A histidine stands on a helix beside a largely hydrophobic strand, and that corner is a good place to get our bearings on this target, a UspA-like universal stress protein from Halococcus thailandensis. The structures and effects we discuss all come from computer modelling, and none has been confirmed by experiment.

Here is the target: MGALGGVADDLLIPTDGSEPAAAAVSHGIAIAEAIGARIHAVNIIDADALAPTPEHTAPKKLLDRFEAEGERTTGEIATRATNAGVDVTTSVREGYPTRDLLAYADAHNIDLIAMGTTGQTNLNRYLLGSTAERVIRHAEVPVLAVNAKGSMKR

And here is the starting design, a 93-residue minibinder: KKRRVLVEVVVEREDDDGDKYSDFAVVNAYAEDDDKLYDTAYKIIRLFLAPFEILDPFLEFVEAELNDPDDKEDEFSSGGTTVTVTIIYEDDD

A model of the two together, with the target as the first chain:
């Protein structure tokens, strides 16, 4: 395995379709560059946000907007990865964030998940109420969760 | 049966203008044996720390904390930088 990492050939960097957690993206790309890993930039469009009522149908305009936002944000990660010489693939899909991120990780043999968390102010033993906490709790691969408002600049 | 360890690393720094910064990472390490468990955790934490240009004494501190695997919280400070490590084991099922 590579001299610096030895833990991953495929890294997953999820995004929620809003501005990506800059620190998590920066750390993920730096890690992938250091160990020669490929990045998967993935957005899961939250099905609950699409259909807040039990009517089973998301408005087409809302779905189109979330798809466009997911494509934009995963595309931004891909551009930054490519500029750093890192191979990258993108995926935007509908589902449930924790469940479908973990399903993606299993289906694509992800070796490390690098993600941001926004709720941490005094994390001692638990991440507060976030997708990161649920991913850490249920993932069967290593997870690196970083402060979304971190100071890393690259 | 595989095991997990949760490691939280907090880096607190002050820049030349007196502004203070706090960055943290939580790493779960998941492996079938203890040697791989701690090695995996340390490698990921080192990769997280690299962009902060952390000095060797801080890296030695983190490595020592991981090589003594017990539930704990310890910190090391030097030159306006503090690194705090918190380690939590999850029990075997």

Our histidine is the target's His27. In the starting model, the binder's second strand pairs with the target strand running from Val143 to Asn147, just before the target's C-terminal tail. The binder's first helix lies against the target's His27, Ile31, Pro142, Leu144 and Val146. Every mutation is in the binder, and each mutant is compared with the working design, the best one so far.

## Mutant 1: E8S+A25W

With E8S+A25W, predicted binding is far weaker. The binder's Glu8, on its first strand, rests against the target's Leu123, while Ala25, on its second, grazes target residues Leu144 to Val146. After the change, the model cannot place the binder reliably. Tryptophan may be too bulky for the seam between the strands, but we cannot separate the two mutations.

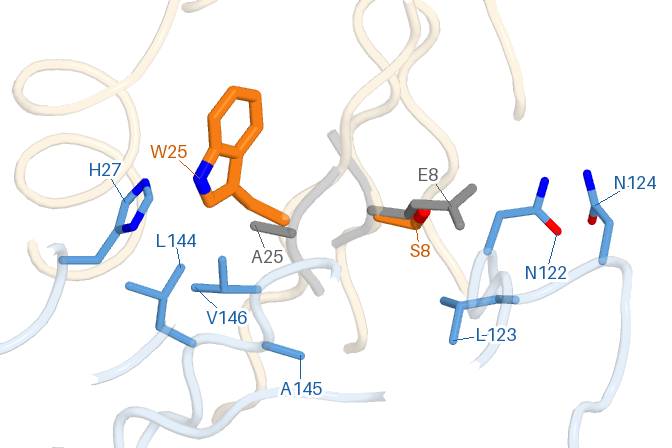
E8S+A25W near the target's Leu123 and Leu144 to Val146, with old side chains gray, new ones orange and target residues blue. Here and below, any dashes link polar atoms that lie close in one sampled model; the description keeps to bonds found in a majority of the models.

## Mutant 2: F48T

F48T ranks much lower. Phe48 reaches from the binder's helix to the target's His27 and Val146, whereas threonine only brushes His27 and Leu144. The binder also loses its backbone hydrogen bond to the target's Asn147. A short, polar side chain probably cannot cover the surface that a broad ring does.

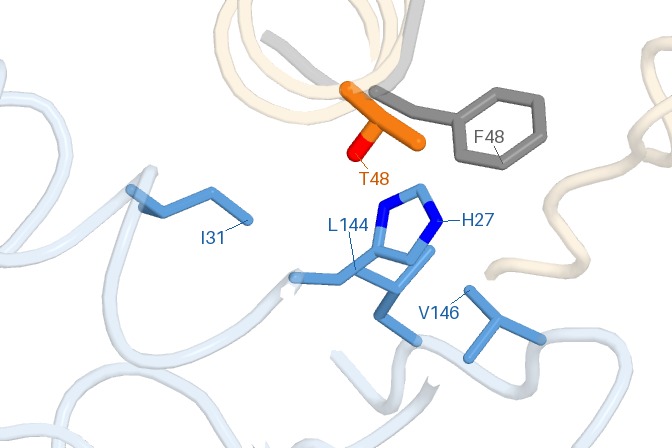
F48T beside the target's His27, Ile31, Leu144 and Val146.

## Mutant 3: L6F+F48Q

The pair L6F+F48Q is predicted to bind far worse. Leu6, on the binder's first strand, lightly touches the target's Arg125 and Ile136, and Phe48 supplies the ring we just met. The mutant has no dependable docking position. Given the threonine result, losing that ring is a plausible cause, though L6F may contribute.

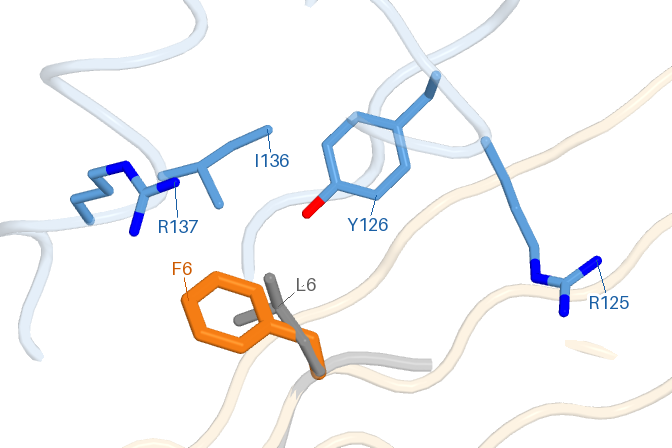
L6F near the target's Arg125, Tyr126, Ile136 and Arg137.

## Mutant 4: R13N+D23Q

R13N+D23Q leaves predicted binding essentially unchanged. The binder's Arg13 and Asp23, on neighboring strands, both hydrogen-bond to the target's Ser151. Asn13 makes no lasting contact, while Gln23 bonds to the backbone of the target's Asn147 and leans on Lys149. One set of polar contacts apparently substitutes for another, and we keep the starting design.

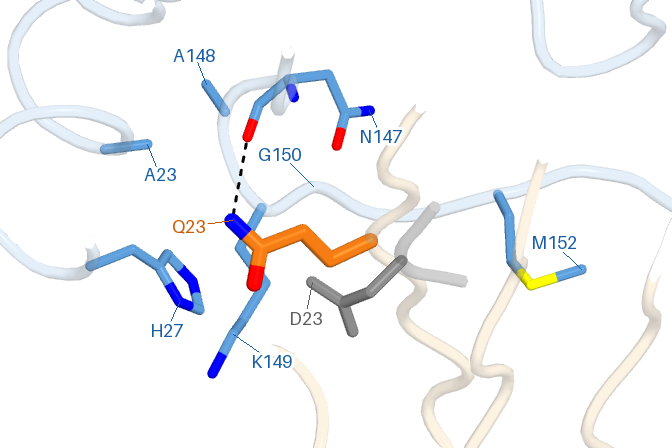
D23Q with the target's His27, Asn147, Lys149 and Met152.

## Mutant 5: S22E

For S22E, predicted binding is improved. Ser22, on the binder's second strand, has no persistent partner. Glutamate hydrogen-bonds to the target's Thr121, and its backbone pairs with the target's Met152. The longer side chain seems to reach a partner that serine cannot, outweighing the loss of packing by the binder's Glu8 and Val26 against the target's Leu123. This becomes the working design.

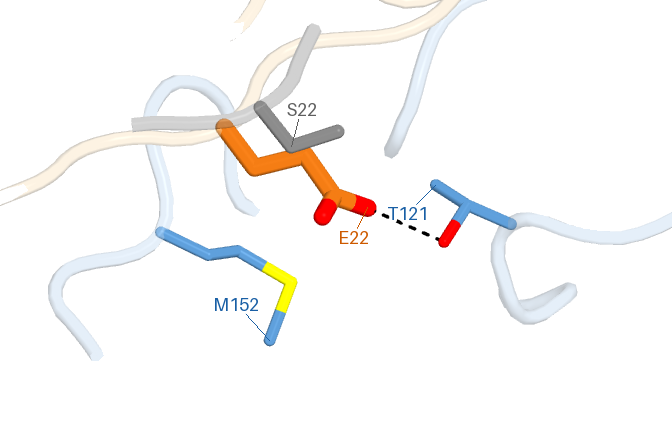
S22E with the target's Thr121 and Met152.

## Mutant 6: F52Q

F52Q ranks about level with the working design. Here Phe52, on the binder's helix, only skims the target's Ser151, and glutamine just skims His27. This ring appears too peripheral to matter much. Notice that the binder's Asp23 also loses its hydrogen bonds to Ser151 at no evident cost. We keep phenylalanine.

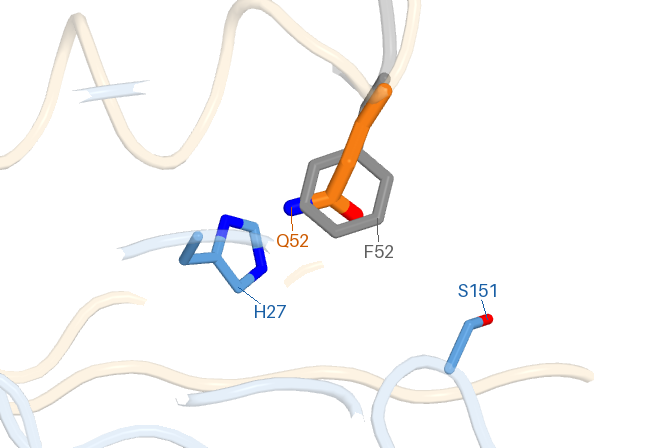
F52Q near the target's His27 and Ser151.

## Mutant 7: K20I

Predicted binding holds steady with K20I. At this position on the binder's second strand, lysine and isoleucine both lie against the target's Arg154 and pair with its backbone, something that needs no particular charge. Elsewhere, the binder's Glu12 gains a salt bridge to Arg154 and its Arg13 lets go of the target's Ser151. Lysine stays.

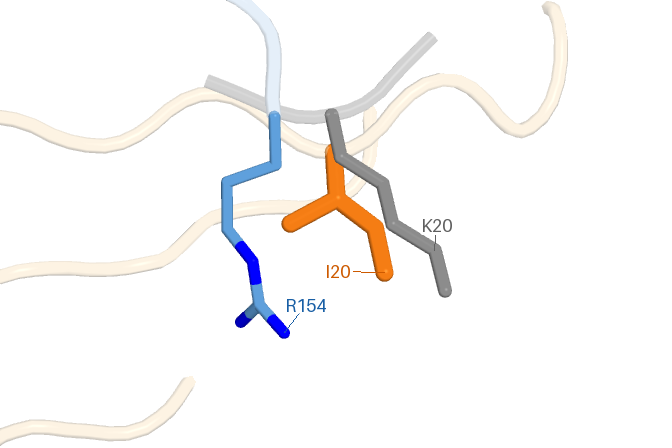
K20I alongside the target's Arg154.

## Mutant 8: F24H+R46E

F24H+R46E ranks higher. Phe24, on the binder's second strand, nestles against the target's Thr117, Thr121 and Asn147. Histidine gives up that packing but keeps the backbone bond to Asn147. Position 46, on the binder's helix, has no stable target contact as either arginine or glutamate. Farther away, the binder's Arg4 settles against the target's His138, and its Leu6 against Ile136.

Histidine may suit these polar surroundings, or the charge reversal may help indirectly. Neither is tested alone, and both enter the working design.

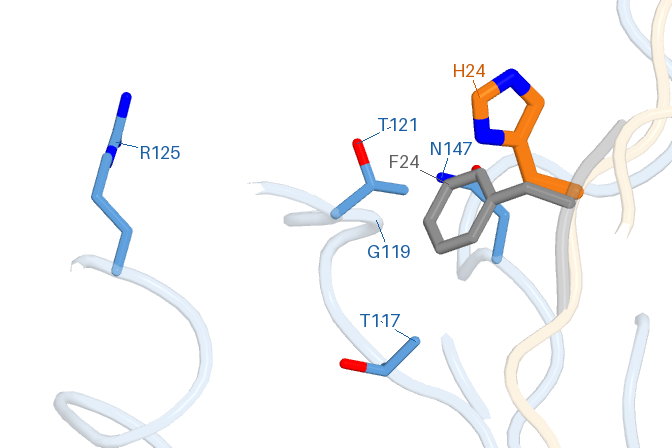
F24H among the target's Thr117, Thr121, Arg125 and Asn147.

## Mutant 9: F48Y

F48Y is computed to be roughly neutral. Tyrosine covers the target's His27, Leu144 and Val146 just as phenylalanine does, which suggests that the ring is what counts and that a hydroxyl can be accommodated. The binder loses some links to Lys153 and Arg154 in the target's tail, while its helix gains contact with Ile35 and His27. We stay with Phe48.

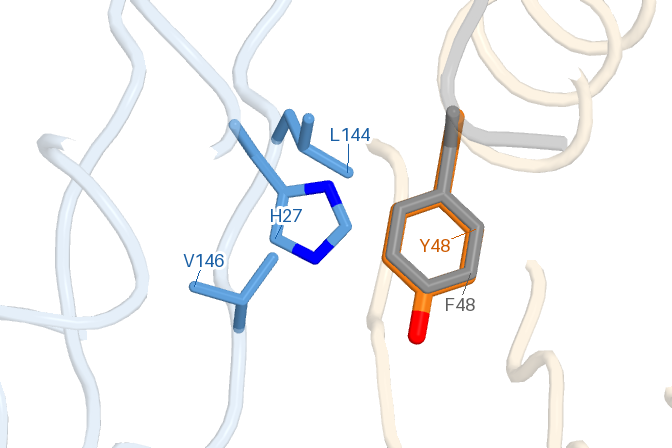
F48Y against the target's His27, Leu144 and Val146.

## Mutant 10: Y42K+P51S

Predicted binding is reduced by Y42K+P51S. Both positions are on the binder's helix, and neither original residue holds a steady contact with the target. Lys42 makes none either, while Ser51 hydrogen-bonds to the target's His27. Meanwhile, the binder's Arg4 loses its hold on the target's Arg137 and His138. A new hydrogen bond, then, does not guarantee a better ranking.

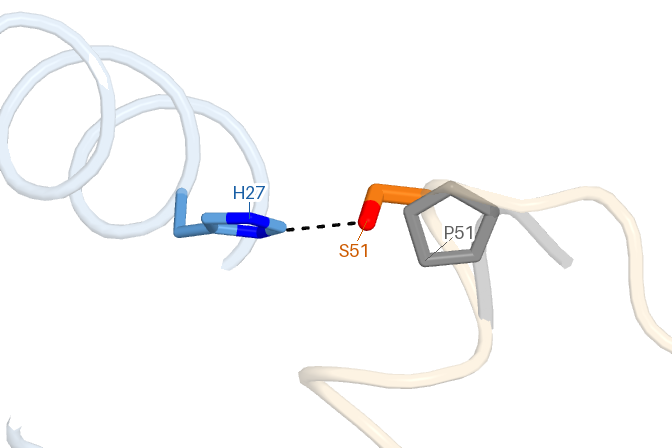
P51S beside the target's His27.

## Mutant 11: E8I+K43T

E8I+K43T is computed to be strongly unfavorable. In the working design, the binder's Glu8 has no regular target partner, and isoleucine finds none. Lys43, on the binder's helix, touches the target's Met1. Threonine keeps that contact, adds Gly2 and Leu4, and bonds to the Gly2 backbone.

Elsewhere, the binder's Arg4 and Leu6 lose their packing on target residues Ile136 to His138. That may matter, but the contacts do not explain so large a drop or single out either mutation.

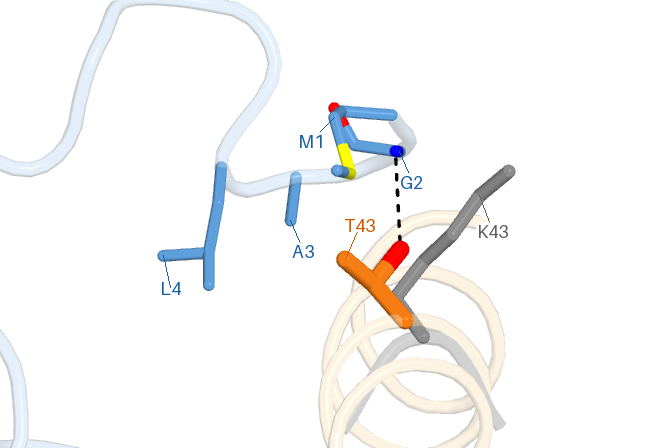
K43T beside target residues Met1 to Leu4.

## Mutant 12: L47V+F48Q

With L47V+F48Q, the design ranks far lower. On the binder's helix, Leu47 rests on the target's Ala3 and Ile31, next to Phe48 on His27, Leu144 and Val146. With both replaced, no trustworthy arrangement of the complex emerges. Shortening one hydrophobic side chain and making its neighbor polar probably undermines this patch, though the share due to valine is unknown.

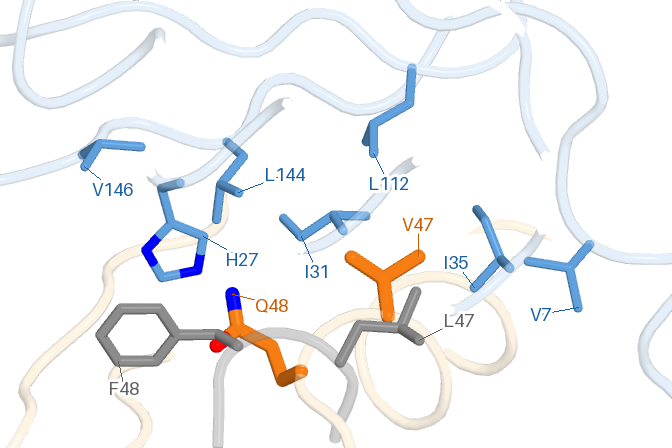
L47V+F48Q facing the target's His27, Ile31, Leu144 and Val146.

## Mutant 13: P51S

On its own, P51S is predicted to bind worse. Serine barely reaches the target's His27 this time, and the binder shifts. Its Arg4 loses contact with the target's His138 and Ala139, and its Phe48 with Leu144. Since Pro51 has no steady target contact, its rigid ring may serve to shape the binder's helix. This mutation alone could account for the decline in mutant 10.

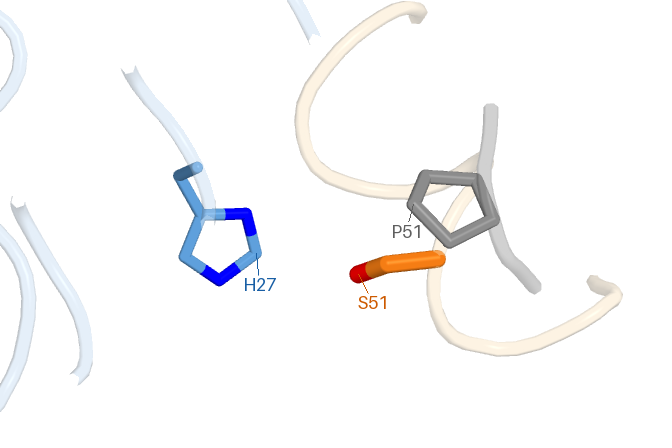
P51S near the target's His27.

## Mutant 14: Y21K+A25G

Y21K+A25G gives weaker predicted binding. On the binder's second strand, Tyr21 lies along the target's Lys153, whereas lysine contacts Ser151 instead. Gly25 still grazes the target's Leu144 and Ala145 but no longer reaches Val146. The binder moves, and its Arg4 slips off the target's Arg137 and His138. Either mutation could be responsible.

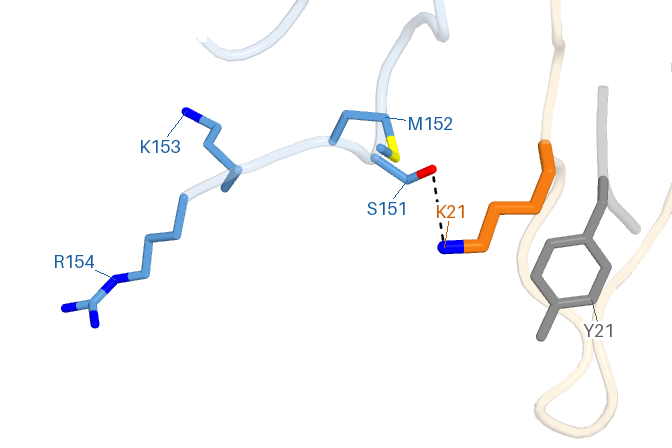
Y21K beside target residues Ser151 to Arg154.

## Mutant 15: A25G

A25G alone ranks much lower. Again the light touch on the target's Val146 disappears and the binder shifts, with its Asp19 and Lys20 releasing the target's Lys153 and Arg154. Those tail contacts also vanish harmlessly in F48Y, so a likelier cause is that glycine leaves a gap and loosens the pairing strand. Why the drop is milder alongside Y21K is unclear.

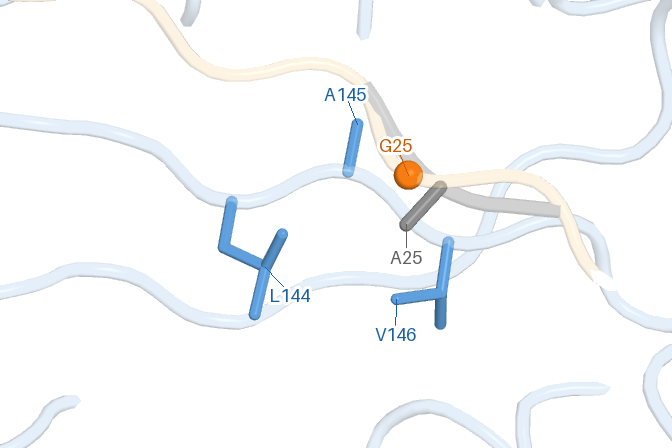
A25G opposite the target's Leu144, Ala145 and Val146.

## Mutant 16: D23Y

D23Y is computed to be unfavorable. The binder's Asp23 hydrogen-bonds to both the side chain and backbone of the target's Ser151, while tyrosine rests on Ala148 instead. The binder shifts, and links to the target's Lys153 and Arg154 are lost. Glutamine, paired with R13N, gives up Ser151 without penalty, so the trouble is more likely a bulky ring that makes no replacement hydrogen bond.

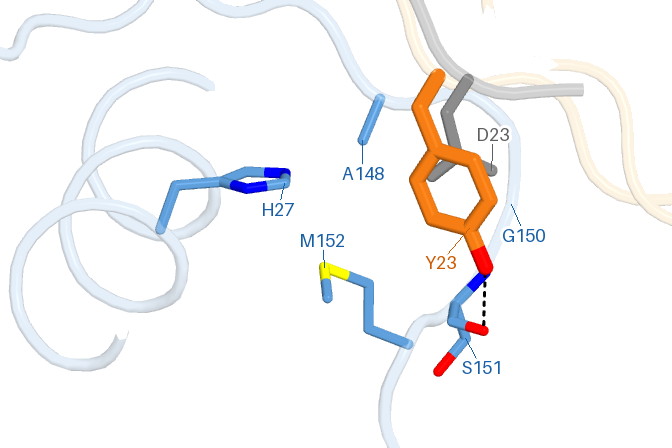
D23Y among the target's His27, Ala148, Ser151 and Met152.

## What the target wants

The best design overall is mutant 8, which carries S22E+F24H+R46E. It ranks higher than the start, and its interface is modelled with confidence.

Here is its sequence: KKRRVLVEVVVEREDDDGDKYEDHAVVNAYAEDDDKLYDTAYKIIELFLAPFEILDPFLEFVEAELNDPDDKEDEFSSGGTTVTVTIIYEDDD

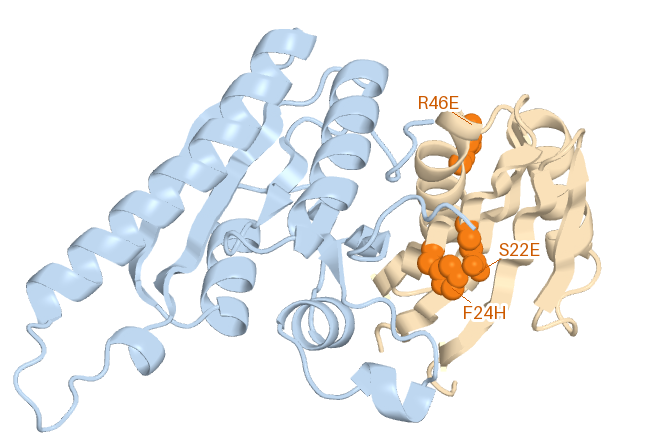
The final complex, with the target pale blue, the binder pale orange and side chains that differ from the start as orange spheres.

The predictions favor a binder that extends the target's sheet, with binder residues 24, 26 and 28 pairing with the backbone of the target's Asn147, Ala145 and Val143. Between them, binder position 25 does best with alanine. Glycine is unfavorable, and tryptophan, tried only with another mutation, is suspect.

On the binder's helix, they favor an aromatic ring at position 48, phenylalanine or tyrosine, over the target's His27, Leu144 and Val146. The binder's hydrophobic Ile44 and Leu47 fill out that patch, and Pro51 is worth keeping even without a direct contact.

Toward the target's tail, they favor polar side chains. The binder's Glu22, which in the final model forms a salt bridge with the target's Arg154, is the one gain isolated to a single mutation. Aspartate suits binder position 23, while positions 20 and 52 look tolerant. His24 and Glu46 in the binder are supported only as a pair. At the other end of the interface, the binder's Arg4 holds target residues Arg137 to Ala139, a grip that loosens in several lower-ranking mutants.

Above all, the predictions argue against trading the binder's ring at 48 for a small or polar side chain, putting glycine at 25 or serine at 51, or crowding position 23 with tyrosine.